Biochemist: A tryptophan on one of the target's strands stands out in this site, which also takes in loops and a stretch of helix. The target is a phage head closure protein from Eubacteriales, possibly just one domain of it.

The target sequence is: MRVSRLNHRVTIQRYAEYEDDHGISREGWVDLKTVWCSMNNLYGKEYWEAKQYSAENTIEFVIRYNACKDLSVNGYRLKQGNRLFNITSIDNVQYNNEMLKIKAIEVIA

The starting nanobody, numbered sequentially rather than by an antibody scheme, is: QVQLVESGGGLVQVGGSLRLSCVVSGSYFNIFNLGWYRQAPGKRREMVADIVFNGNTDYAGSVKGRFTISRDNAKKTSYLQMNNVKPEDTGVYYCRLLYFEYYWGQGTQVTVSS

Backbone model:
């Protein structure tokens, strides 16, 4: 079993309904937590498969399995500084439930 | 601007079928994640199904095996095929997509009658 170094930080955001300080209902992205991750570009077969959808710039993030328990494609996204990433797949733990692989594509503001 | 228009709602008998459509206008359809949500009277809006641009899907447990989400990128359209409908499927169905923010349609009413 081989684990990538977790040497980057990424913020996981959740889309939520909340009330602001004035009691007004709002919807939006809220920061849930910031976690250690690895980040890798796609390459080889995965790169060419993603290119069919113009998604070859997808980034693979790897985090520890327990870093965010209810993470899913729906309702979550990743943020790093000013960069935003829409999650396209989550591969739950390959061996012994240790790591979670997240593919996400950067959106341009 | 991005706009979503849902259609295909109406009255359906228990056990019947209905197909909802969501037409999306605007650029970037090919990389949008699309979803269907529903809201029954007095309840919070809940996820029904979503589909990633590459075709991967996910479903709420209450609709697995009965509903199918699909997309046609050429027509910029998402479909929700509702089979074997139950009274608890009654509600307003909304199409949602994600780019910078979530965008919502105005909704289409589905009413399941006995």
């Amino acid at each position: 079993m081989r684990v990538s170094r977790l040497n980057h930080r990424v913020t996981i955001q959740r889309y939520a309904e909340y009330e602001d300080d004035h009691g007004i209902s709002r919807e939006g992205w809220v920061d849930l937590k910031t976690v250690w991750c690895s980040m890798n570009n796609l390459y080889g077969k995965e790169y060419w498969e993603a290119k069919q959808y113009s998604a070859e710039n997808t980034i693979e993030f790897v985090i520890r399995y327990n870093a965010c328990k209810d993470l899913s494609v729906n309702g979550y996204r990743l943020k790093q500084g000013n960069r935003l990433f829409n999650i396209t797949s989550i591969d739950n733990v390959q061996y012994n439930n240790e790591m979670l692989k997240i593919k996400a594509i950067e959106v341009i503001a | 601007q991005v706009q979503l228009v849902e259609s295909g709602g109406g009255l359906v008998q228990v056990g019947g079928s209905l197909r909802l459509s969501c037409v999306v206008s605007g650029s970037y359809f090919n990389i949008f994640n699309l979803g269907w949500y529903r809201q029954a009277p007095g309840k919070r809006r809940e996820m029904v199904a979503d589909i990633v641009f590459n075709g991967n899907t996910d479903y709420a447990g209450s609709v697995k095996g009965r509903f199918t989400i699909s997309r046609d990128n050429a027509k910029k359209t998402s479909y929700l095929q509702m089979n074997n409908v139950k009274p608890e499927d009654t509600g307003v169905y909304y199409c949602r997509l994600l780019y910078f923010e979530y965008y919502w349609g105005q909704g289409t009413q589905v009413t399941v009658s006995s």

What kind of evidence do we have?

Structural biologist: Every structure and binding effect here is computed, and none is measured. Each candidate is compared with the working design, the best one so far.

Biochemist: Take N56→R with Y102→R in the binder. N56 in CDR2 has no steady contact, while Y102 in CDR3 packs against target Y15 and that tryptophan, W29, and hydrogen-bonds to the G75 backbone.

Structural biologist: The pair is predicted to weaken binding, and no reliable pose emerges. Arginine may be a poor substitute for a ring among aromatic neighbours, though either replacement could be responsible.

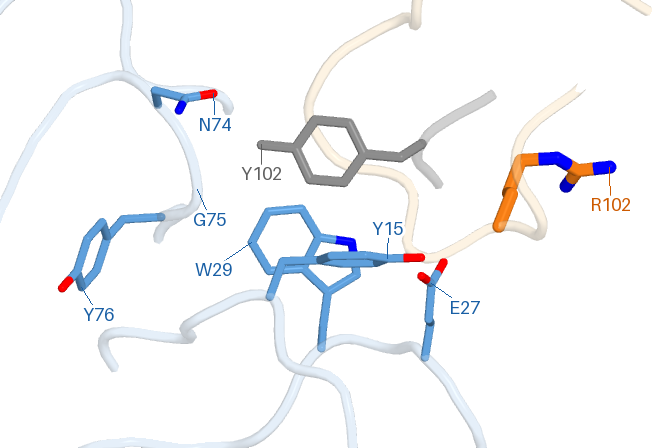
Y102→R laid onto the earlier pose, with the old side chain gray, the new one orange and target residues, including Y15, W29 and G75, blue. Dashes in these pictures mark polar contacts in a single prediction; only those that persist from model to model count as bonds in the text.

Biochemist: What about D50→Y in CDR2 with E101→M in CDR3? D50 only grazes target N74, and E101 brushes target Y15 and W29.

Structural biologist: Predicted affinity decreases, and the placement becomes uncertain. Both replacements remove a negative charge, but such faint original contacts don't explain the loss.

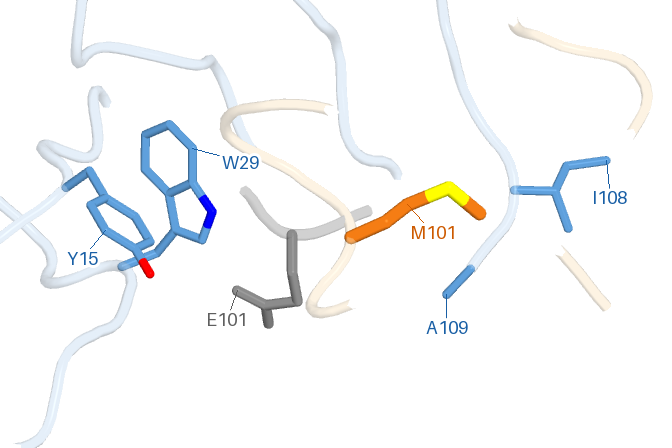
E101→M with target Y15, W29, I108 and A109.

Biochemist: Suppose Y102→R comes with V52→T instead. V52 in CDR2 rests against target T88.

Structural biologist: That scores below the working design, with no dependable pose. Threonine keeps valine's shape but adds polarity. The arginine recurs, which makes it a suspect without isolating it.

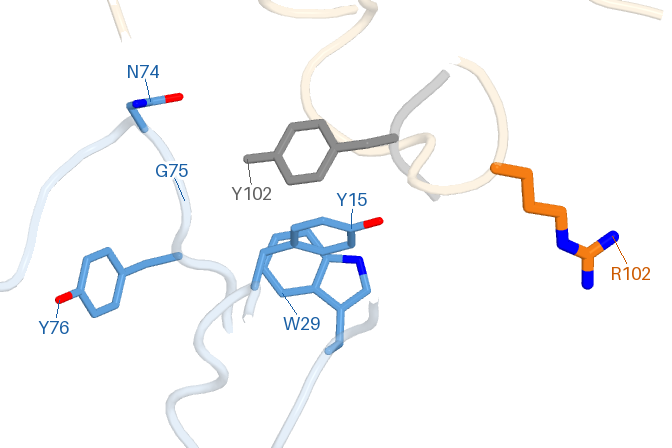
Y102→R overlaid on the earlier pose, near target Y15, W29 and G75.

Biochemist: And Y102→F alone, at that same contact with target Y15, W29 and G75?

Structural biologist: It is predicted to be harmful, and the model no longer places the nanobody with confidence. Only the hydroxyl is missing, so I infer that this group supplies the bond to G75 and that a ring alone is insufficient.

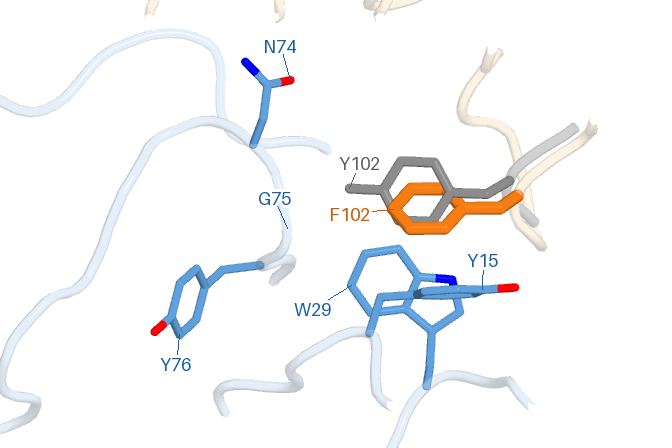
Y102→F beside target Y15, W29 and G75.

Biochemist: In CDR1, binder I31 packs against target I105. What does I31→D do?

Structural biologist: It is predicted to weaken binding, leaving no trustworthy pose. A carboxylate next to isoleucine would probably shed water without gaining a polar partner.

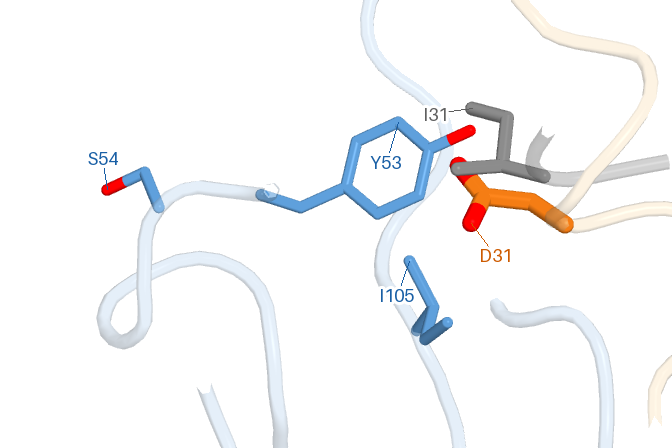
I31→D with target Y53, S54 and I105.

Biochemist: Also in CDR1, N33 hydrogen-bonds to the backbone of target I87. How does N33→G fare?

Structural biologist: Predicted affinity falls, and the pose is unresolved. Glycine has no side chain to reach that strand, so the missing bond is a likely cause, perhaps along with added flexibility.

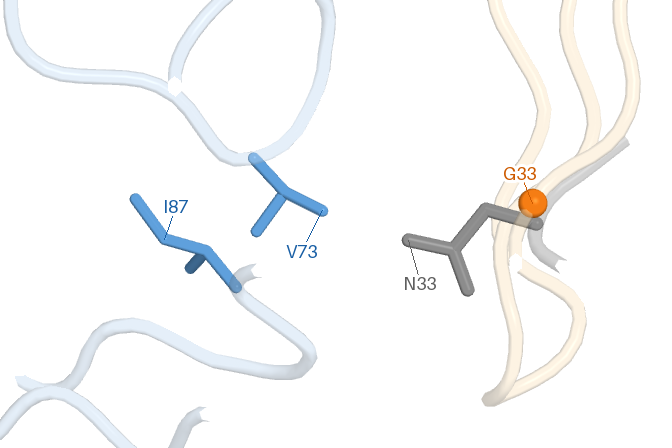
N33→G near target V73 and I87.

Biochemist: Consider L98→P in CDR3, where leucine lies against target W29 and N86.

Structural biologist: This candidate scores below the working design and has no convincing placement. Proline offers less reach toward the tryptophan and could distort the loop's backbone.

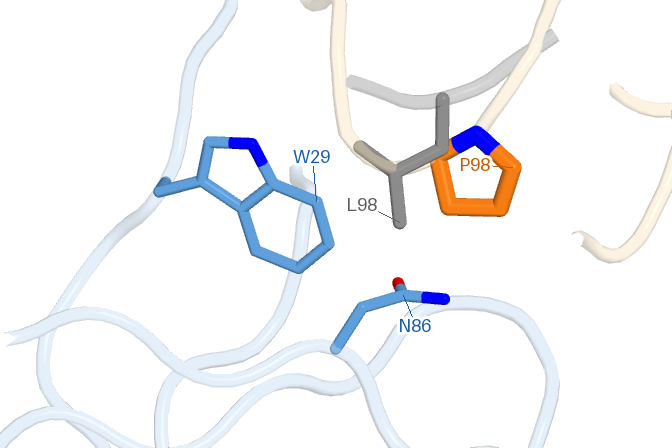
L98→P beside target W29 and N86.

Biochemist: What about R96→T with Y102→N? R96 in CDR3 hydrogen-bonds to target N74, and Y102 still sits against Y15 and W29.

Structural biologist: Together they are predicted to be harmful, with no reliable pose. Asparagine lacks tyrosine's ring and length, which could be enough, so this says little about position 96.

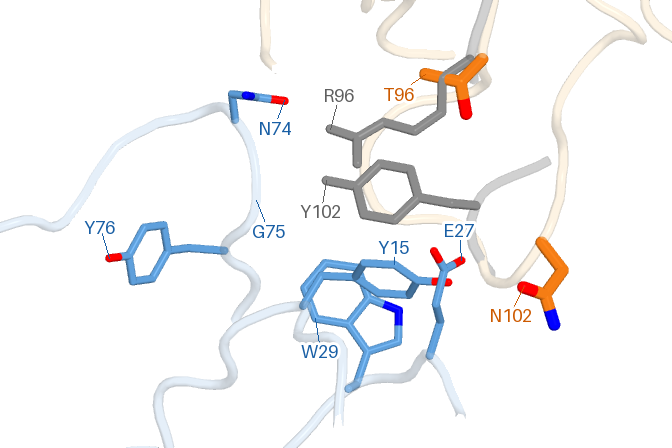
Y102→N and R96→T laid onto the earlier pose, with target Y15, W29, N74 and G75.

Biochemist: Back at binder N33 and its bond to target I87, what happens with N33→P?

Structural biologist: Predicted affinity decreases, and the binding geometry is uncertain. Flexible glycine and rigid proline both lose out, which points to what they both lack, the side-chain amide.

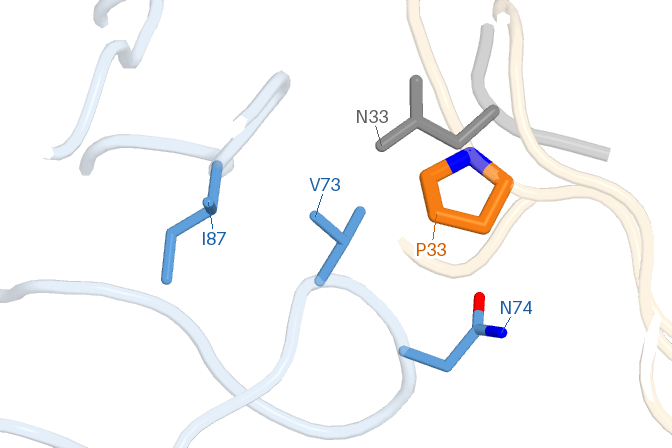
N33→P with target V73, N74 and I87.

Biochemist: Y99 in CDR3 packs on target V107 and hydrogen-bonds through its own backbone to N86. How about Y99→T?

Structural biologist: It is predicted to weaken binding, and no pose is well supported. Threonine could in principle keep a backbone bond, so the lost ring against V107 is the likelier explanation.

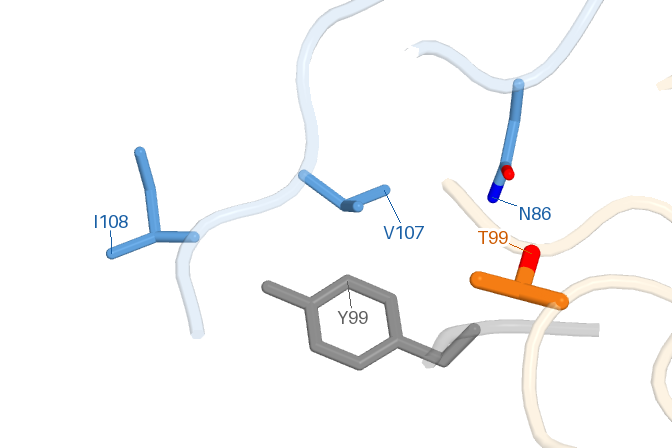
Y99→T overlaid on the earlier pose, near target N86, V107 and I108.

Biochemist: Take F53→Y in CDR2 with F100→W in CDR3. F53 touches target Y53, A55 and T88. F100 packs on target V107, I108 and A109, and its backbone bonds to R77.

Structural biologist: The pair is predicted to strengthen binding and becomes the working design. The new tyrosine keeps the old contacts and adds target I105, while the tryptophan keeps its own and adds L84. Binder I31 also picks up target A55. Slightly larger aromatics plausibly cover more nonpolar surface, but neither can be credited separately.

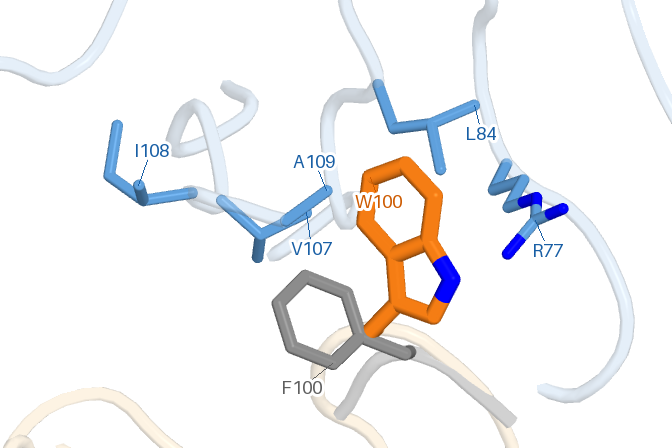
F100→W among target R77, L84, V107, I108 and A109.

Biochemist: On that background, what does R96→S do, given the arginine's hydrogen bond to target N74?

Structural biologist: Predicted affinity increases greatly, and this replacement is carried forward too. Serine makes no steady target contact. Instead, binder F32 now packs on target S54, A55 and I105, while I31 leaves A55 and I105. Removing the bulky arginine may let the loops settle differently, a gain worth more than its bond. Any similar benefit from threonine could have been masked by Y102→N.

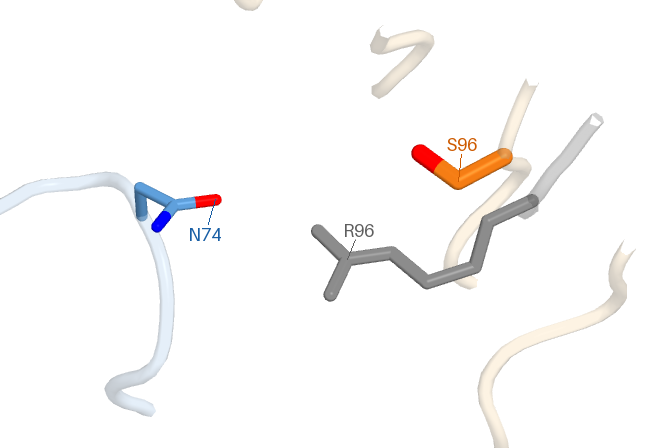
R96→S near target N74.

Biochemist: What about W100→L with Y102→W? In the current pose W100 packs on target V107 and bonds through its backbone to R77. Y102 retains Y15, W29 and its bond to G75.

Structural biologist: This scores far below the working design. Leucine keeps the R77 bond and touches target V107, I108 and A109. Tryptophan packs on Y15, W29, N74 and G75, but the hydrogen bond to G75 is gone. Binder D50 gains packing and a bond with target N74, while F32 loses its contacts. The lost G75 bond and F32 packing may outweigh the additions, though the two replacements can't be separated.

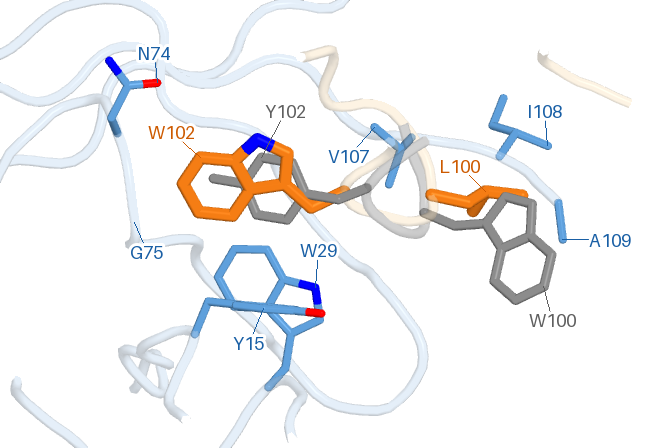
W100→L and Y102→W with target Y15, W29, G75, V107 and I108.

Biochemist: Suppose we take F32→I with Y102→K. F32 in CDR1 lies on target S54, A55 and I105, and Y102 on Y15 and W29.

Structural biologist: They are predicted to be very harmful, and the pose becomes unreliable. Isoleucine may not reproduce the ring's flat contact, and lysine lacks both ring and hydroxyl. Either could account for it.

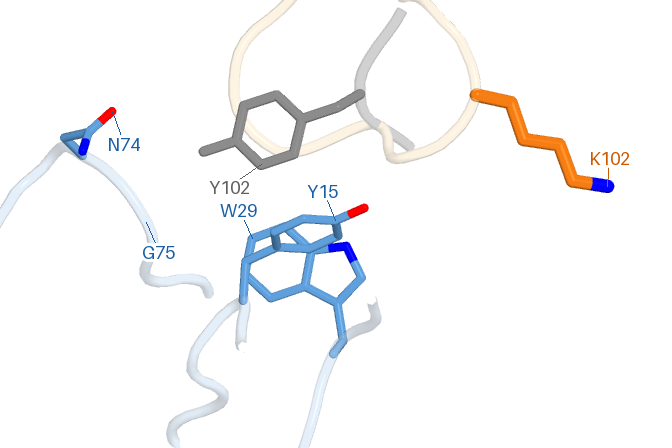
Y102→K laid onto the earlier pose, beside target Y15, W29 and G75.

Biochemist: And L98→H with Y99→W? L98 packs on target W29 and N86. Y99 bonds to N86 and packs on V107, and by now also packs on I108 and bonds to its backbone.

Structural biologist: Predicted affinity drops sharply, with no credible placement. Histidine brings polarity to a greasy contact, and tryptophan lacks the hydroxyl that presumably reaches I108. Their shares of the loss are unknown.

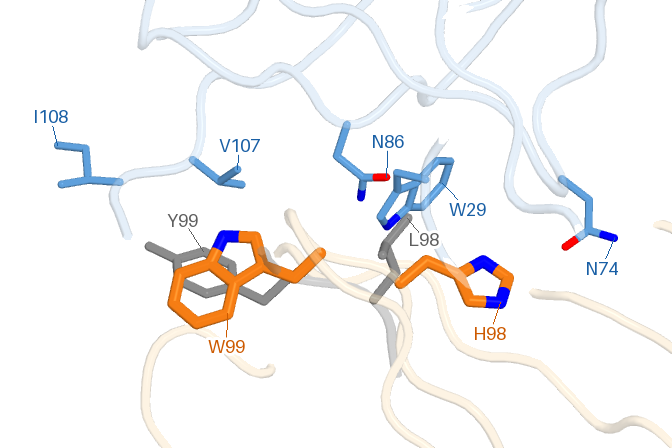
L98→H and Y99→W with target W29, N86, V107 and I108.

Biochemist: How about Y53→K with Y99→D? Binder Y53 meets the target's own Y53 plus A55, T88 and I105, while Y99 engages target N86, V107 and I108.

Structural biologist: The combination is predicted to weaken binding severely, and no firm pose is found. Each replacement swaps a ring for a charge against largely nonpolar surface, which is probably costly, although neither is isolated.

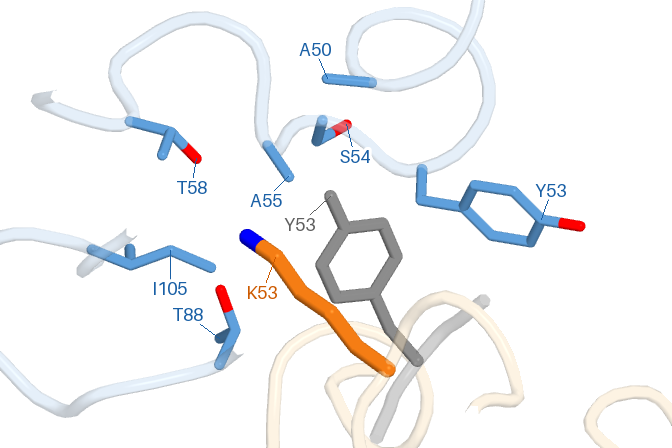
Y53→K overlaid on the earlier pose, among target Y53, A55, T88 and I105.

Biochemist: What about N30→E with F32→I in CDR1? N30 only skims target S54, whereas F32 packs on S54, A55 and I105.

Structural biologist: It scores far below the working design, without a dependable pose. Both candidates containing F32→I fall steeply, suggesting that the ring matters, but the added charge could contribute here.

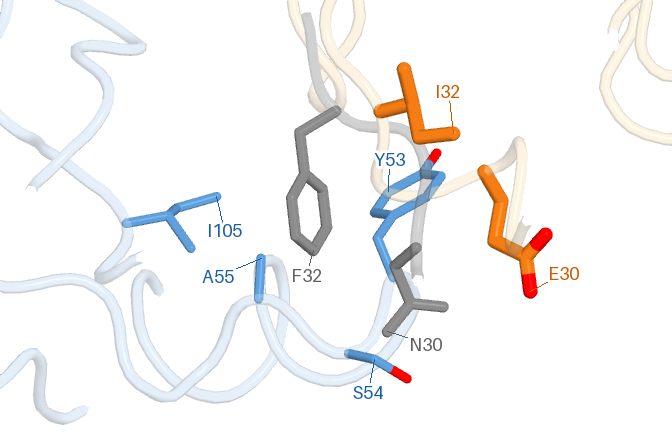
F32→I and N30→E near target Y53, S54, A55 and I105.

Biochemist: Which design is best overall?

Structural biologist: The one carrying F53→Y, R96→S and F100→W. It scores far above the starting nanobody, though its predicted interface is only moderately confident.

Its sequence is: QVQLVESGGGLVQVGGSLRLSCVVSGSYFNIFNLGWYRQAPGKRREMVADIVYNGNTDYAGSVKGRFTISRDNAKKTSYLQMNNVKPEDTGVYYCSLLYWEYYWGQGTQVTVSS

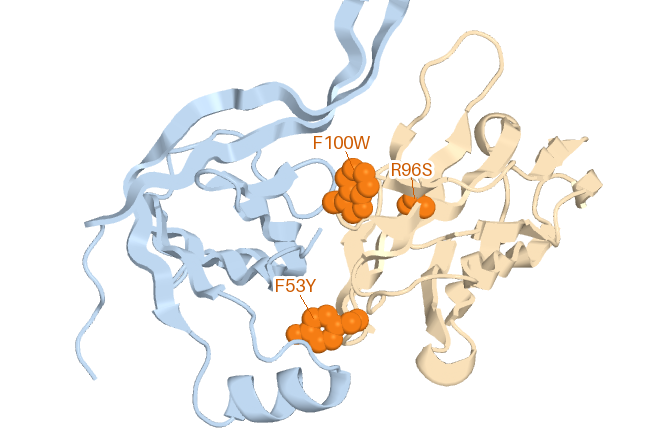
The final complex, with the target pale blue, the binder pale orange and side chains that differ from the start as orange spheres.

Biochemist: So what does this target want from a binder?

Structural biologist: The predictions favor aromatic coverage backed by hydrogen bonds to the target's backbone. In CDR3, that means tyrosine at 102 for target Y15, W29 and G75, leucine at 98 against W29, and tyrosine at 99 for V107 and I108. The binder's backbone at 99 and 100 bonds to target N86 and R77. Position 96 does better with a small serine than with arginine.

In the other loops, they favor binder F32 and Y53 over target A55 and I105, and the N33 amide for the I87 backbone. The preference for Y53 and W100 rests on their joint gain, and that for F32 on paired replacements. Binder V52 on target T88, Y37 and M47 on N74, and the salt bridges from R44 to E17 and R45 to E27 complete the modelled interface, though none is tested alone.

The predictions argue against charges on the nonpolar patches, proline at 33 or 98, glycine at 33, and giving up the tyrosines at 99 and 102, where even phenylalanine at 102 falls short.